# Shaping a minibinder against a DUF721 protein

The starting design is a 63-residue helical minibinder that rests its second and third helices against a DUF721 domain-containing protein from Burkholderiales.

Target sequence: MIPLEQAVRASTVLSAITQRVAQSQQLLQLTLPLLPPTLRDQVAAGPLDDGVWCVLVNNPAASSKLRQLAPTLLQALQSSGQPVASLRIKVRQHAAG

Starting binder: SPLEKKALREFPKALKKLPPDGAEKLSKFFLGTMEYVDSSDMPQEAKDETYRELLKVFKKVTN

Predicted complex (target, then binder):
């Protein structure tokens, strides 16, 4: 029996995913204060690949609101030095539950 | 994917073998990893490799 962190570090695959998840969660945390409070519960961090950050939303209404905010979010992330060139918004097939 | 289904079956079994703090850490890790994989455009072979590695982690943290 070994600690979770040690087991994950032994896996090249899981370590790489853990790093990408952590990066994406950091992006989400930087954007949360810029979101209306009611939207904050509707968004989750998705993949970050080649400067494209995917943000997951629970429904199409949340997608529309987030799309309106996307230029502001992108500028804030870039001003923080984050390697993000664009946002992609995907509606979750299944709400977090 | 048969490996995804197996990971989903084995996850709650691994949780039952852990104390509450270990179960919380494993739960956050597993669910975060699965959502990342689900939302990614990676090929199915890469997804399956991830599921195999998750299954190895379940054994390591419970044995």
């Amino acid at each position: 029996m070994i600690p979770l962190e040690q087991a994950v570090r032994a896996s090249t695959v899981l370590s790489a995913i853990t790093q990408r998840v952590a990066q994406s969660q950091q992006l989400l945390q930087l954007t949360l204060p810029l979101l209306p409070p009611t939207l904050r519960d509707q968004v989750a961090a998705g993949p970050l690949d080649d400067g494209v950050w995917c943000v997951l939303v629970n429904n199409p209404a949340a997608s529309s609101k987030l799309r309106q905010l996307a230029p502001t979010l992108l500028q804030a992330l870039q001003s923080s030095g984050q390697p993000v060139a664009s946002l992609r918004i995907k509606v979750r097939q299944h709400a977090a539950g | 994917s048969p490996l995804e289904k197996k990971a989903l079956r084995e996850f709650p079994k691994a949780l039952k073998k852990l104390p509450p703090d270990g179960a919380e850490k494993l739960s956050k890790f597993f669910l975060g990893t699965m959502e990342y994989v689900d939302s990614s455009d990676m090929p199915q072979e890469a997804k399956d490799e991830t599921y195999r590695e998750l299954l190895k982690v379940f054994k390591k943290v419970t044995n």

Binder helix 2 stretches from the target's helical Leu4, Val8 and Leu14 across to Pro47, Leu56 and Arg92. Helix 3 follows the target from Ile17 back toward its N-terminus. Every structure here is predicted, and every binding outcome is inferred from those models, not measured. Each round mutates the parent, the best binder so far.

## Round 1: L18V+E53L

Binder Leu18 grazes target Met1, while Glu53 hydrogen-bonds to target Ser11 and lies against Val13 and Leu14. What happens with L18V+E53L?

The calculation disfavors the pair. Leu53 keeps both nonpolar neighbors but cannot bond to Ser11, and Val18 has no steady contact. The missing hydrogen bond may contribute, as may a lost salt bridge between binder Asp41 and target Arg88.

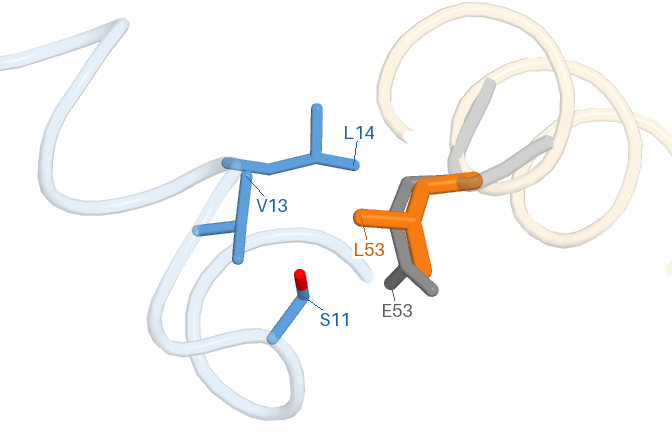
E53L is shown with the old side chain in gray, the new in orange, and target Ser11, Val13 and Leu14 in blue. These views use one predicted model apiece and draw its polar contacts as dashes; the text counts only contacts that most of the models share.

## Round 2: V37S+N63H

How does V37S+N63H fare, given that binder Val37 brushes target Ile17 and the terminal Asn63 shares a backbone hydrogen bond with target Met1?

It is expected to hurt. His63 preserves the backbone bond, while Ser37 loses touch with Ile17. These small differences do not clearly explain the result.

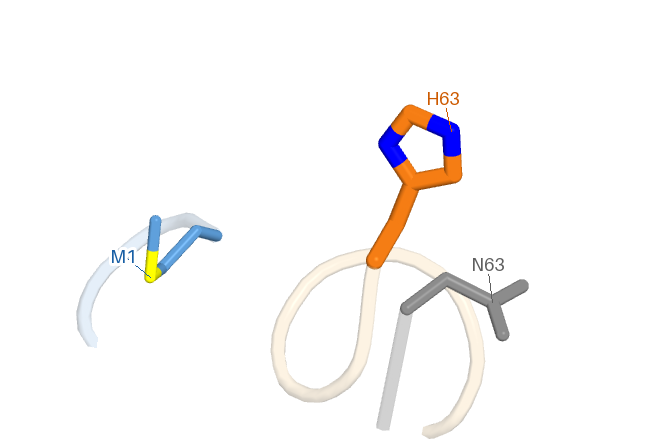
N63H appears beside target Met1.

## Round 3: L26A+N63T

Binder Leu26 only skims target Leu4. What follows from shortening it while also replacing Asn63, the partner of target Met1, in L26A+N63T?

The result is a predicted loss. Both new residues retain those contacts, but binder Tyr36 leaves target Ile17 and binder Val57 gains target Leu14. The smaller alanine may let the helices settle differently.

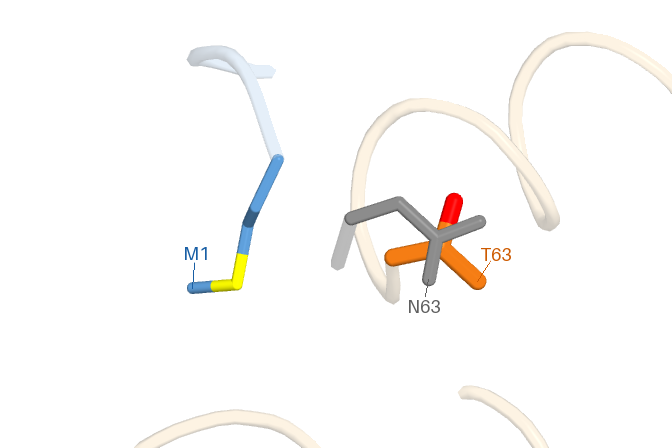
N63T is drawn with target Met1.

## Round 4: E49Y+V57Y

On binder helix 3, Glu49 meets target Val13 and Val57 meets target Ala7. What do the two aromatic rings of E49Y+V57Y do here?

They bring a large predicted loss. The model cannot place the binder reliably, so there are no contacts to interpret, although crowding is one possibility.

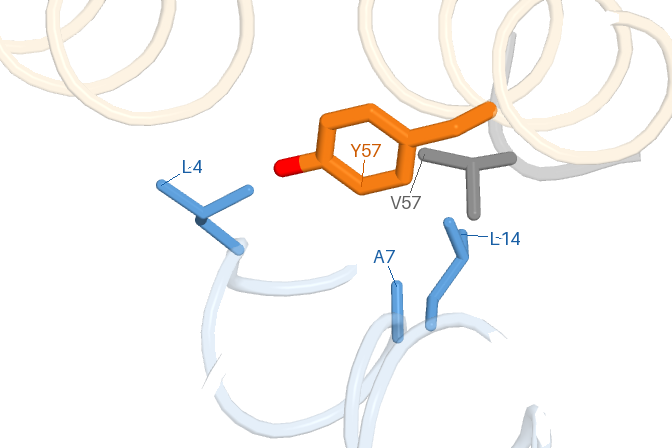
V57Y is shown with target Leu4, Ala7 and Leu14.

## Round 5: F29H+E53D

Binder Phe29 nestles among target Leu4, Val8 and Leu14, and Glu53 bonds to target Ser11. How does F29H+E53D compare?

The calculation sees little difference, and the parent stays. His29 still contacts Leu4 and Val8, while Asp53 keeps the Ser11 bond and touches Leu14. Each replacement seems to preserve enough of the original role.

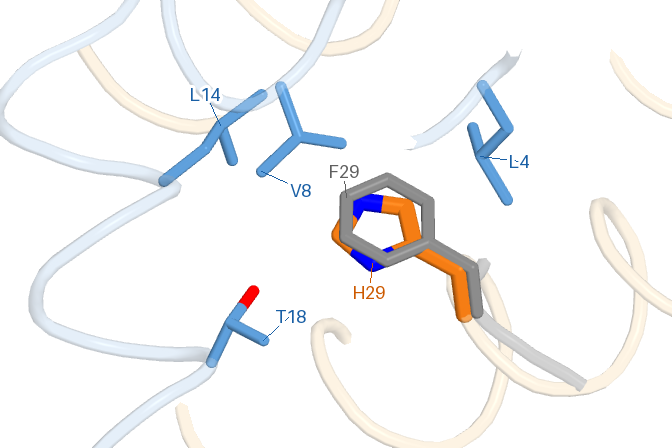
F29H appears among target Leu4, Val8, Leu14 and Thr18.

## Round 6: V57Y+V61T

Binder Val57 and Val61 cover target Ala7 and Leu4, respectively. What comes of V57Y+V61T?

This combination is disfavored by the calculation. Tyr57 touches both target residues and hydrogen-bonds to the backbone of Ile2 and Leu4. However, Thr61 has no steady contact, and binder Lys60 loses its backbone bond to Ile2 and its contact with Ala7. The new bonds may come at the cost of displacing the helix end.

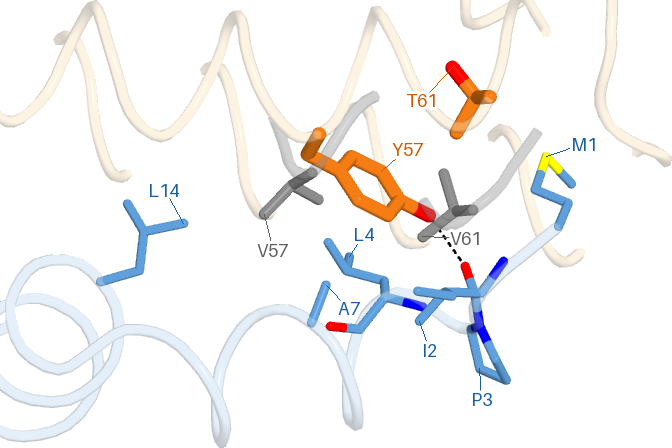
V57Y+V61T is shown with target residues including Ile2, Leu4 and Ala7.

## Round 7: E35S+E53N

Binder Glu35 rests on target Leu56 and forms a salt bridge with Arg92, while Glu53 bonds to target Ser11. What if E35S+E53N removes both charges?

A loss is predicted. Asn53 retains the Ser11 bond, but Ser35 holds neither former partner. Losing the salt bridge is a plausible cause, though neither mutation is tested alone.

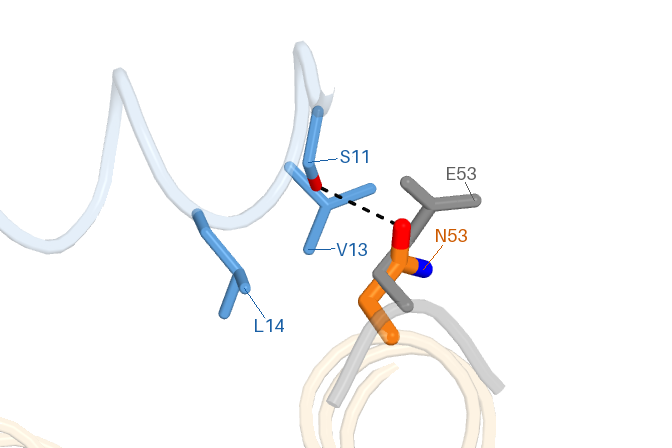
E53N is drawn beside target Ser11, Val13 and Leu14.

## Round 8: L26Q+V61T

Target Leu4 touches binder Val61 and, faintly, Leu26. How does it receive the more polar pair L26Q+V61T?

The calculation strongly disfavors it. Both new residues contact Leu4, while binder Phe29 loses target Leu14. Polar groups pressed against a leucine probably give up water without gaining hydrogen bonds in return.

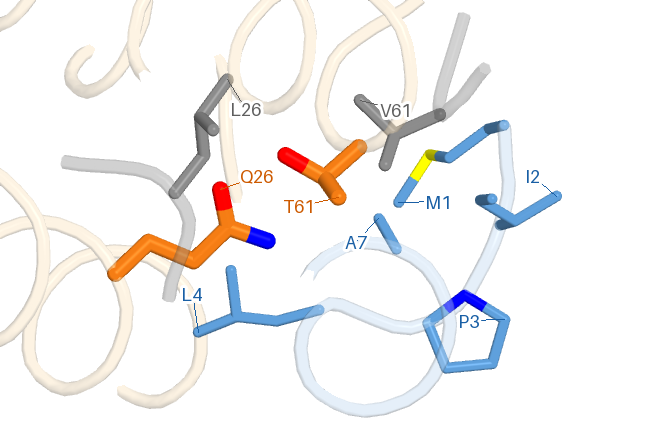
L26Q+V61T appears with target Met1, Ile2, Pro3, Leu4 and Ala7.

## Round 9: K6E+G32N

Neither Lys6 in binder helix 1 nor Gly32 in helix 2 steadily touches the target. Where does K6E+G32N lead?

It gives a predicted gain and becomes the parent. Asn32 lightly reaches target Val21 and Gln25, while Glu6 stays off the interface. Replacing a flexible glycine may steady the helix, but the charge reversal could also matter.

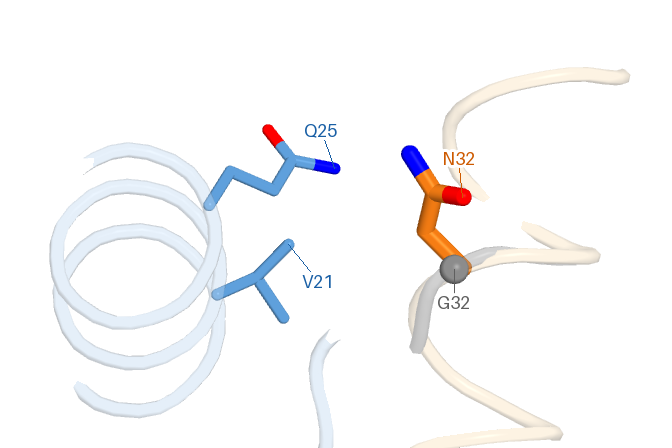
G32N is shown near target Val21 and Gln25.

## Round 10: F29L+D38F

Binder Phe29 spans target Leu4, Val8 and Leu14, whereas Asp38 just brushes target Gln93 and His94. What is the effect of F29L+D38F?

Predicted binding is essentially unchanged, so neither mutation is kept. Leu29 holds only Val8, and Phe38 grazes target Ala95. Added contacts from binder Thr33 and Thr50, to target Ile17 and Val13 respectively, may compensate.

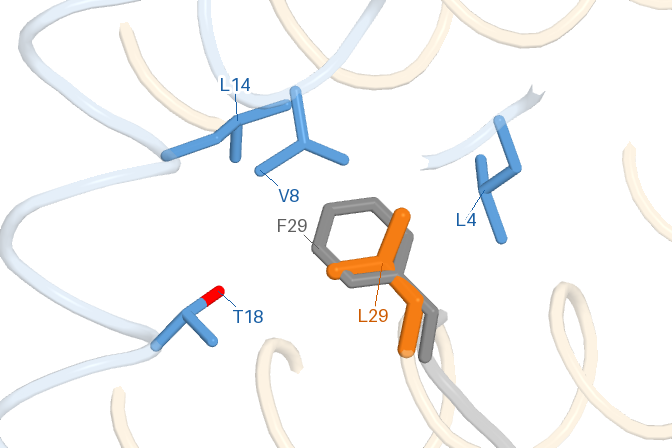
F29L is drawn with target Leu4, Val8, Leu14 and Thr18.

## Round 11: F29L+E53M

What if the same Phe29 mutation accompanies a change to Glu53, the binder's link to target Ser11, in F29L+E53M?

This pairing is expected to hurt. Leu29 touches target Leu4 and Val8, and Met53 retains only Leu14. Since F29L is tolerated in round 10, suspicion falls on Met53 losing target Ser11 and Val13.

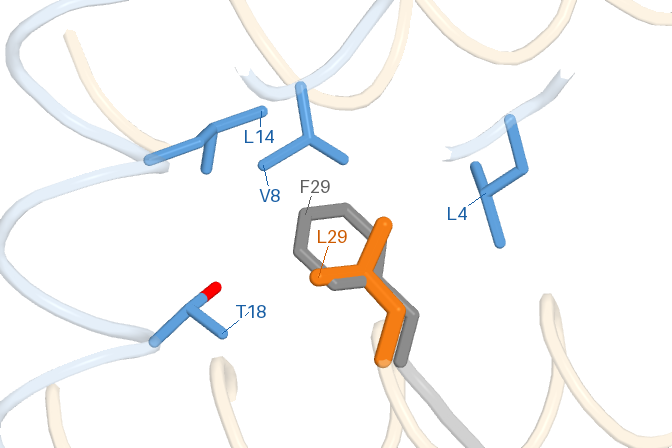
F29L appears alongside target Leu4, Val8, Leu14 and Thr18.

## Round 12: E35R+E53R

Binder Glu35 pairs with target Arg92, and Glu53 with target Ser11. What does reversing both charges through E35R+E53R do?

The predicted loss is large. Both polar links vanish, leaving Arg35 skimming target Ala45 and Leu56, and Arg53 against target Leu14. Repulsion between Arg35 and target Arg92 may add to the cost.

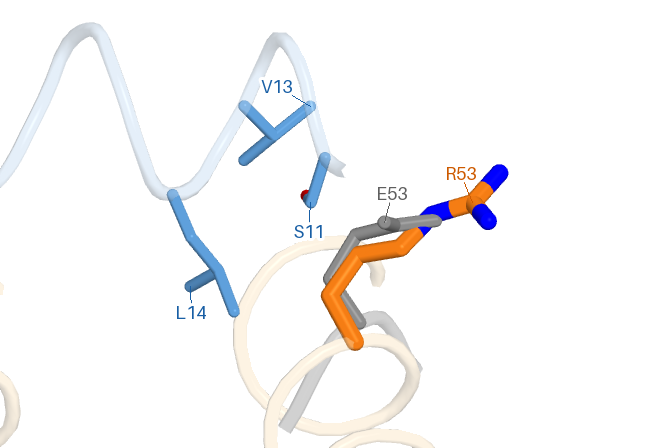
E53R is shown with target Ser11, Val13 and Leu14.

## Round 13: S39V+K60V

Binder Ser39 contacts target Pro47 and Leu56, with a backbone hydrogen bond to Lys90. Binder Lys60 lies against target Ile2 and Ala7 and bonds to the Ile2 backbone. How does S39V+K60V fare?

The calculation disfavors it. Val39 keeps the serine's contacts, but Val60 loses Ala7 and the Ile2 bond. Valine's branched side chain suits helices relatively poorly and may shift the backbone.

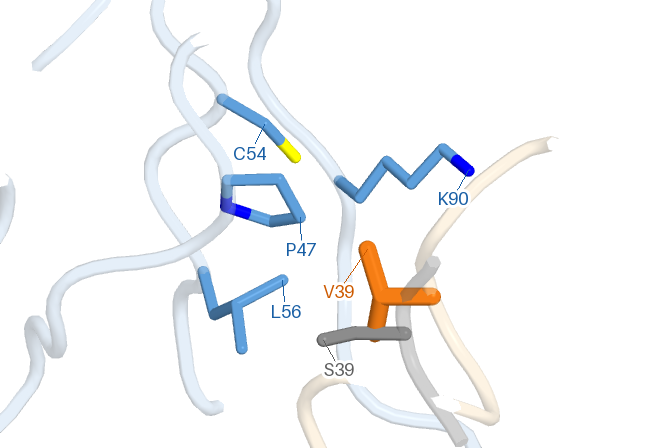
S39V appears with target Pro47, Cys54, Leu56 and Lys90.

## Round 14: K16A+D38T

Binder Lys16 has no steady target partner, and Asp38 only grazes target Gln93 and His94. What does K16A+D38T bring?

It is favored by the calculation, and both mutations carry forward. Neither new residue holds the target, yet binder Tyr36 gains target Gly46 and a hydrogen bond to the Leu48 backbone, while binder Ser40 meets target Pro47. The benefit may come indirectly, from a reseating of helix 2.

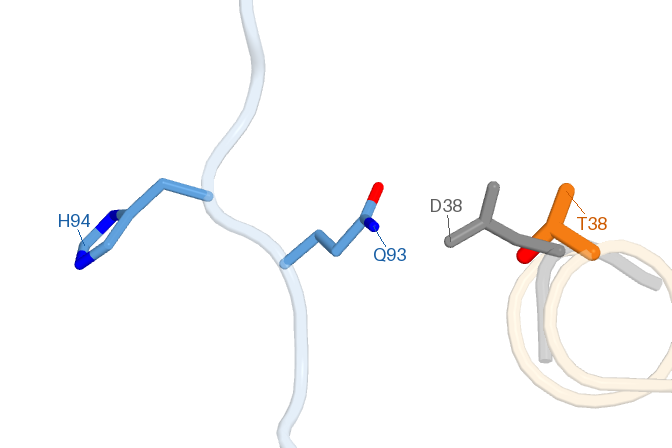
D38T is drawn near target Gln93 and His94.

## Round 15: Y36M+T50V

Besides that Leu48 bond, binder Tyr36 touches target Ile17, Arg20, Val21, Gly46 and Pro47. Binder Thr50 also meets Ile17. What happens with Y36M+T50V?

A predicted loss follows, even though Val50 adds target Val13. Met36 keeps most neighbors but loses Gly46 and the Leu48 bond, and binder Asp41 loses a salt bridge to target Lys90. Tyrosine's ring and hydroxyl probably help position this region.

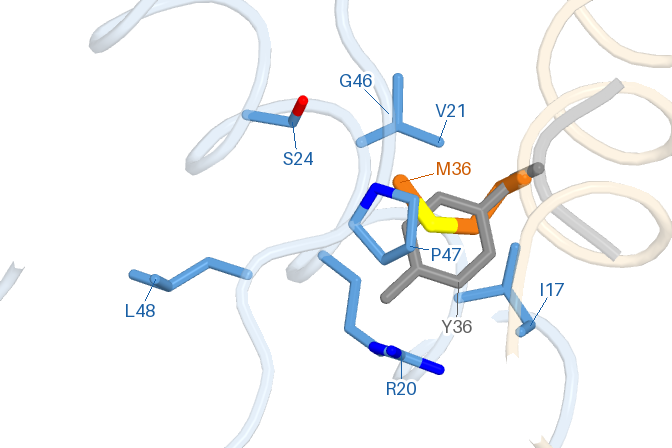
Y36M is shown among target residues including Ile17, Arg20, Val21, Pro47 and Leu48.

## Round 16: Y36M+K60P

What about Y36M+K60P, which replaces the same tyrosine along with binder Lys60, the backbone partner of target Ile2?

It is expected to hurt greatly. Met36 sits as before, Pro60 makes no steady contact, and binder Ser39 loses its bond to target Lys90. Proline lacks a backbone NH and disrupts helices, which likely explains the steeper drop than in round 15.

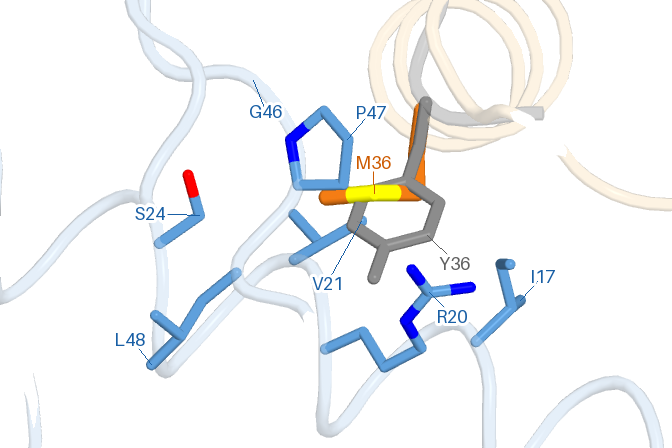
Y36M appears with target residues including Ile17, Val21, Gly46 and Leu48.

## Round 17: L8E+S39Y

Binder Leu8 lies off the interface, while Ser39 adjoins target Pro47, Leu56 and Lys90. How does L8E+S39Y turn out?

The pair is expected to help and is kept. Tyr39 preserves the serine's contacts, leans against target Lys90 and Arg92, and hydrogen-bonds to the Gln93 backbone. Binder Asn32 also settles onto target Val21. The ring's longer reach is a plausible reason, though Glu8 may contribute without touching the target.

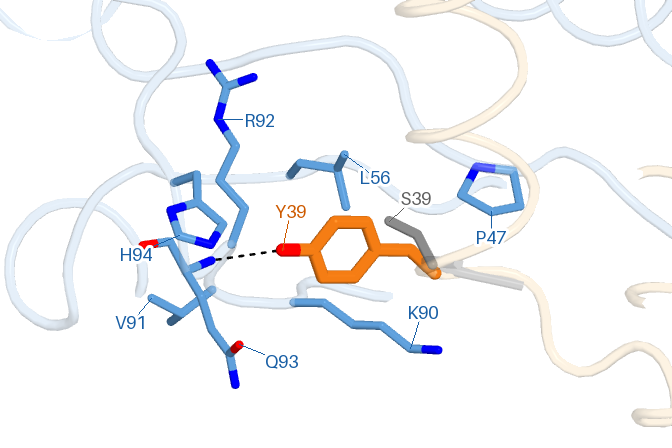
S39Y is drawn with target residues including Pro47, Leu56, Lys90, Arg92 and Gln93.

## What this target wants

The best design carries K6E+L8E+K16A+G32N+D38T+S39Y. It shows a large predicted gain over the start, with a confidently modelled interface.

Final binder: SPLEKEAEREFPKALAKLPPDGAEKLSKFFLNTMEYVTYSDMPQEAKDETYRELLKVFKKVTN

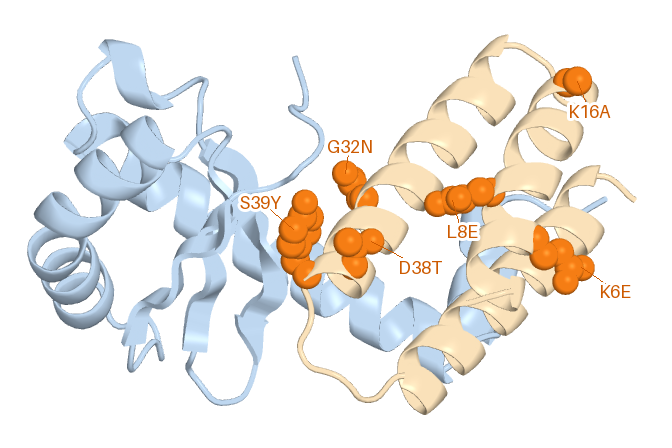
The final complex shows the target in pale blue and the binder in pale orange, with mutated side chains as orange spheres.

On binder helix 2, the predictions favor tyrosines at 36 and 39, each combining broad contact with a hydrogen bond to the target backbone. They also favor acidic Glu35 and the loop's Asp41 facing the target's basic Arg88, Lys90 and Arg92. Binder Asn32, Thr38 and the helix 1 mutations accompany predicted gains but, like Tyr39, are never tested alone.

Along the target's N-terminal region, the predictions favor nonpolar binder residues at 26, 57 and 61, an acidic hydrogen-bond acceptor at 53 for target Ser11, and a helix-friendly residue at 60 that preserves the backbone bond to target Ile2. Binder position 29 appears more forgiving. The calculation disfavors combinations that remove the negative charge at 35 or 53, replace Tyr36 with methionine, put tyrosine at 57, place polar side chains at 26 and 61, or introduce valine or proline at 60.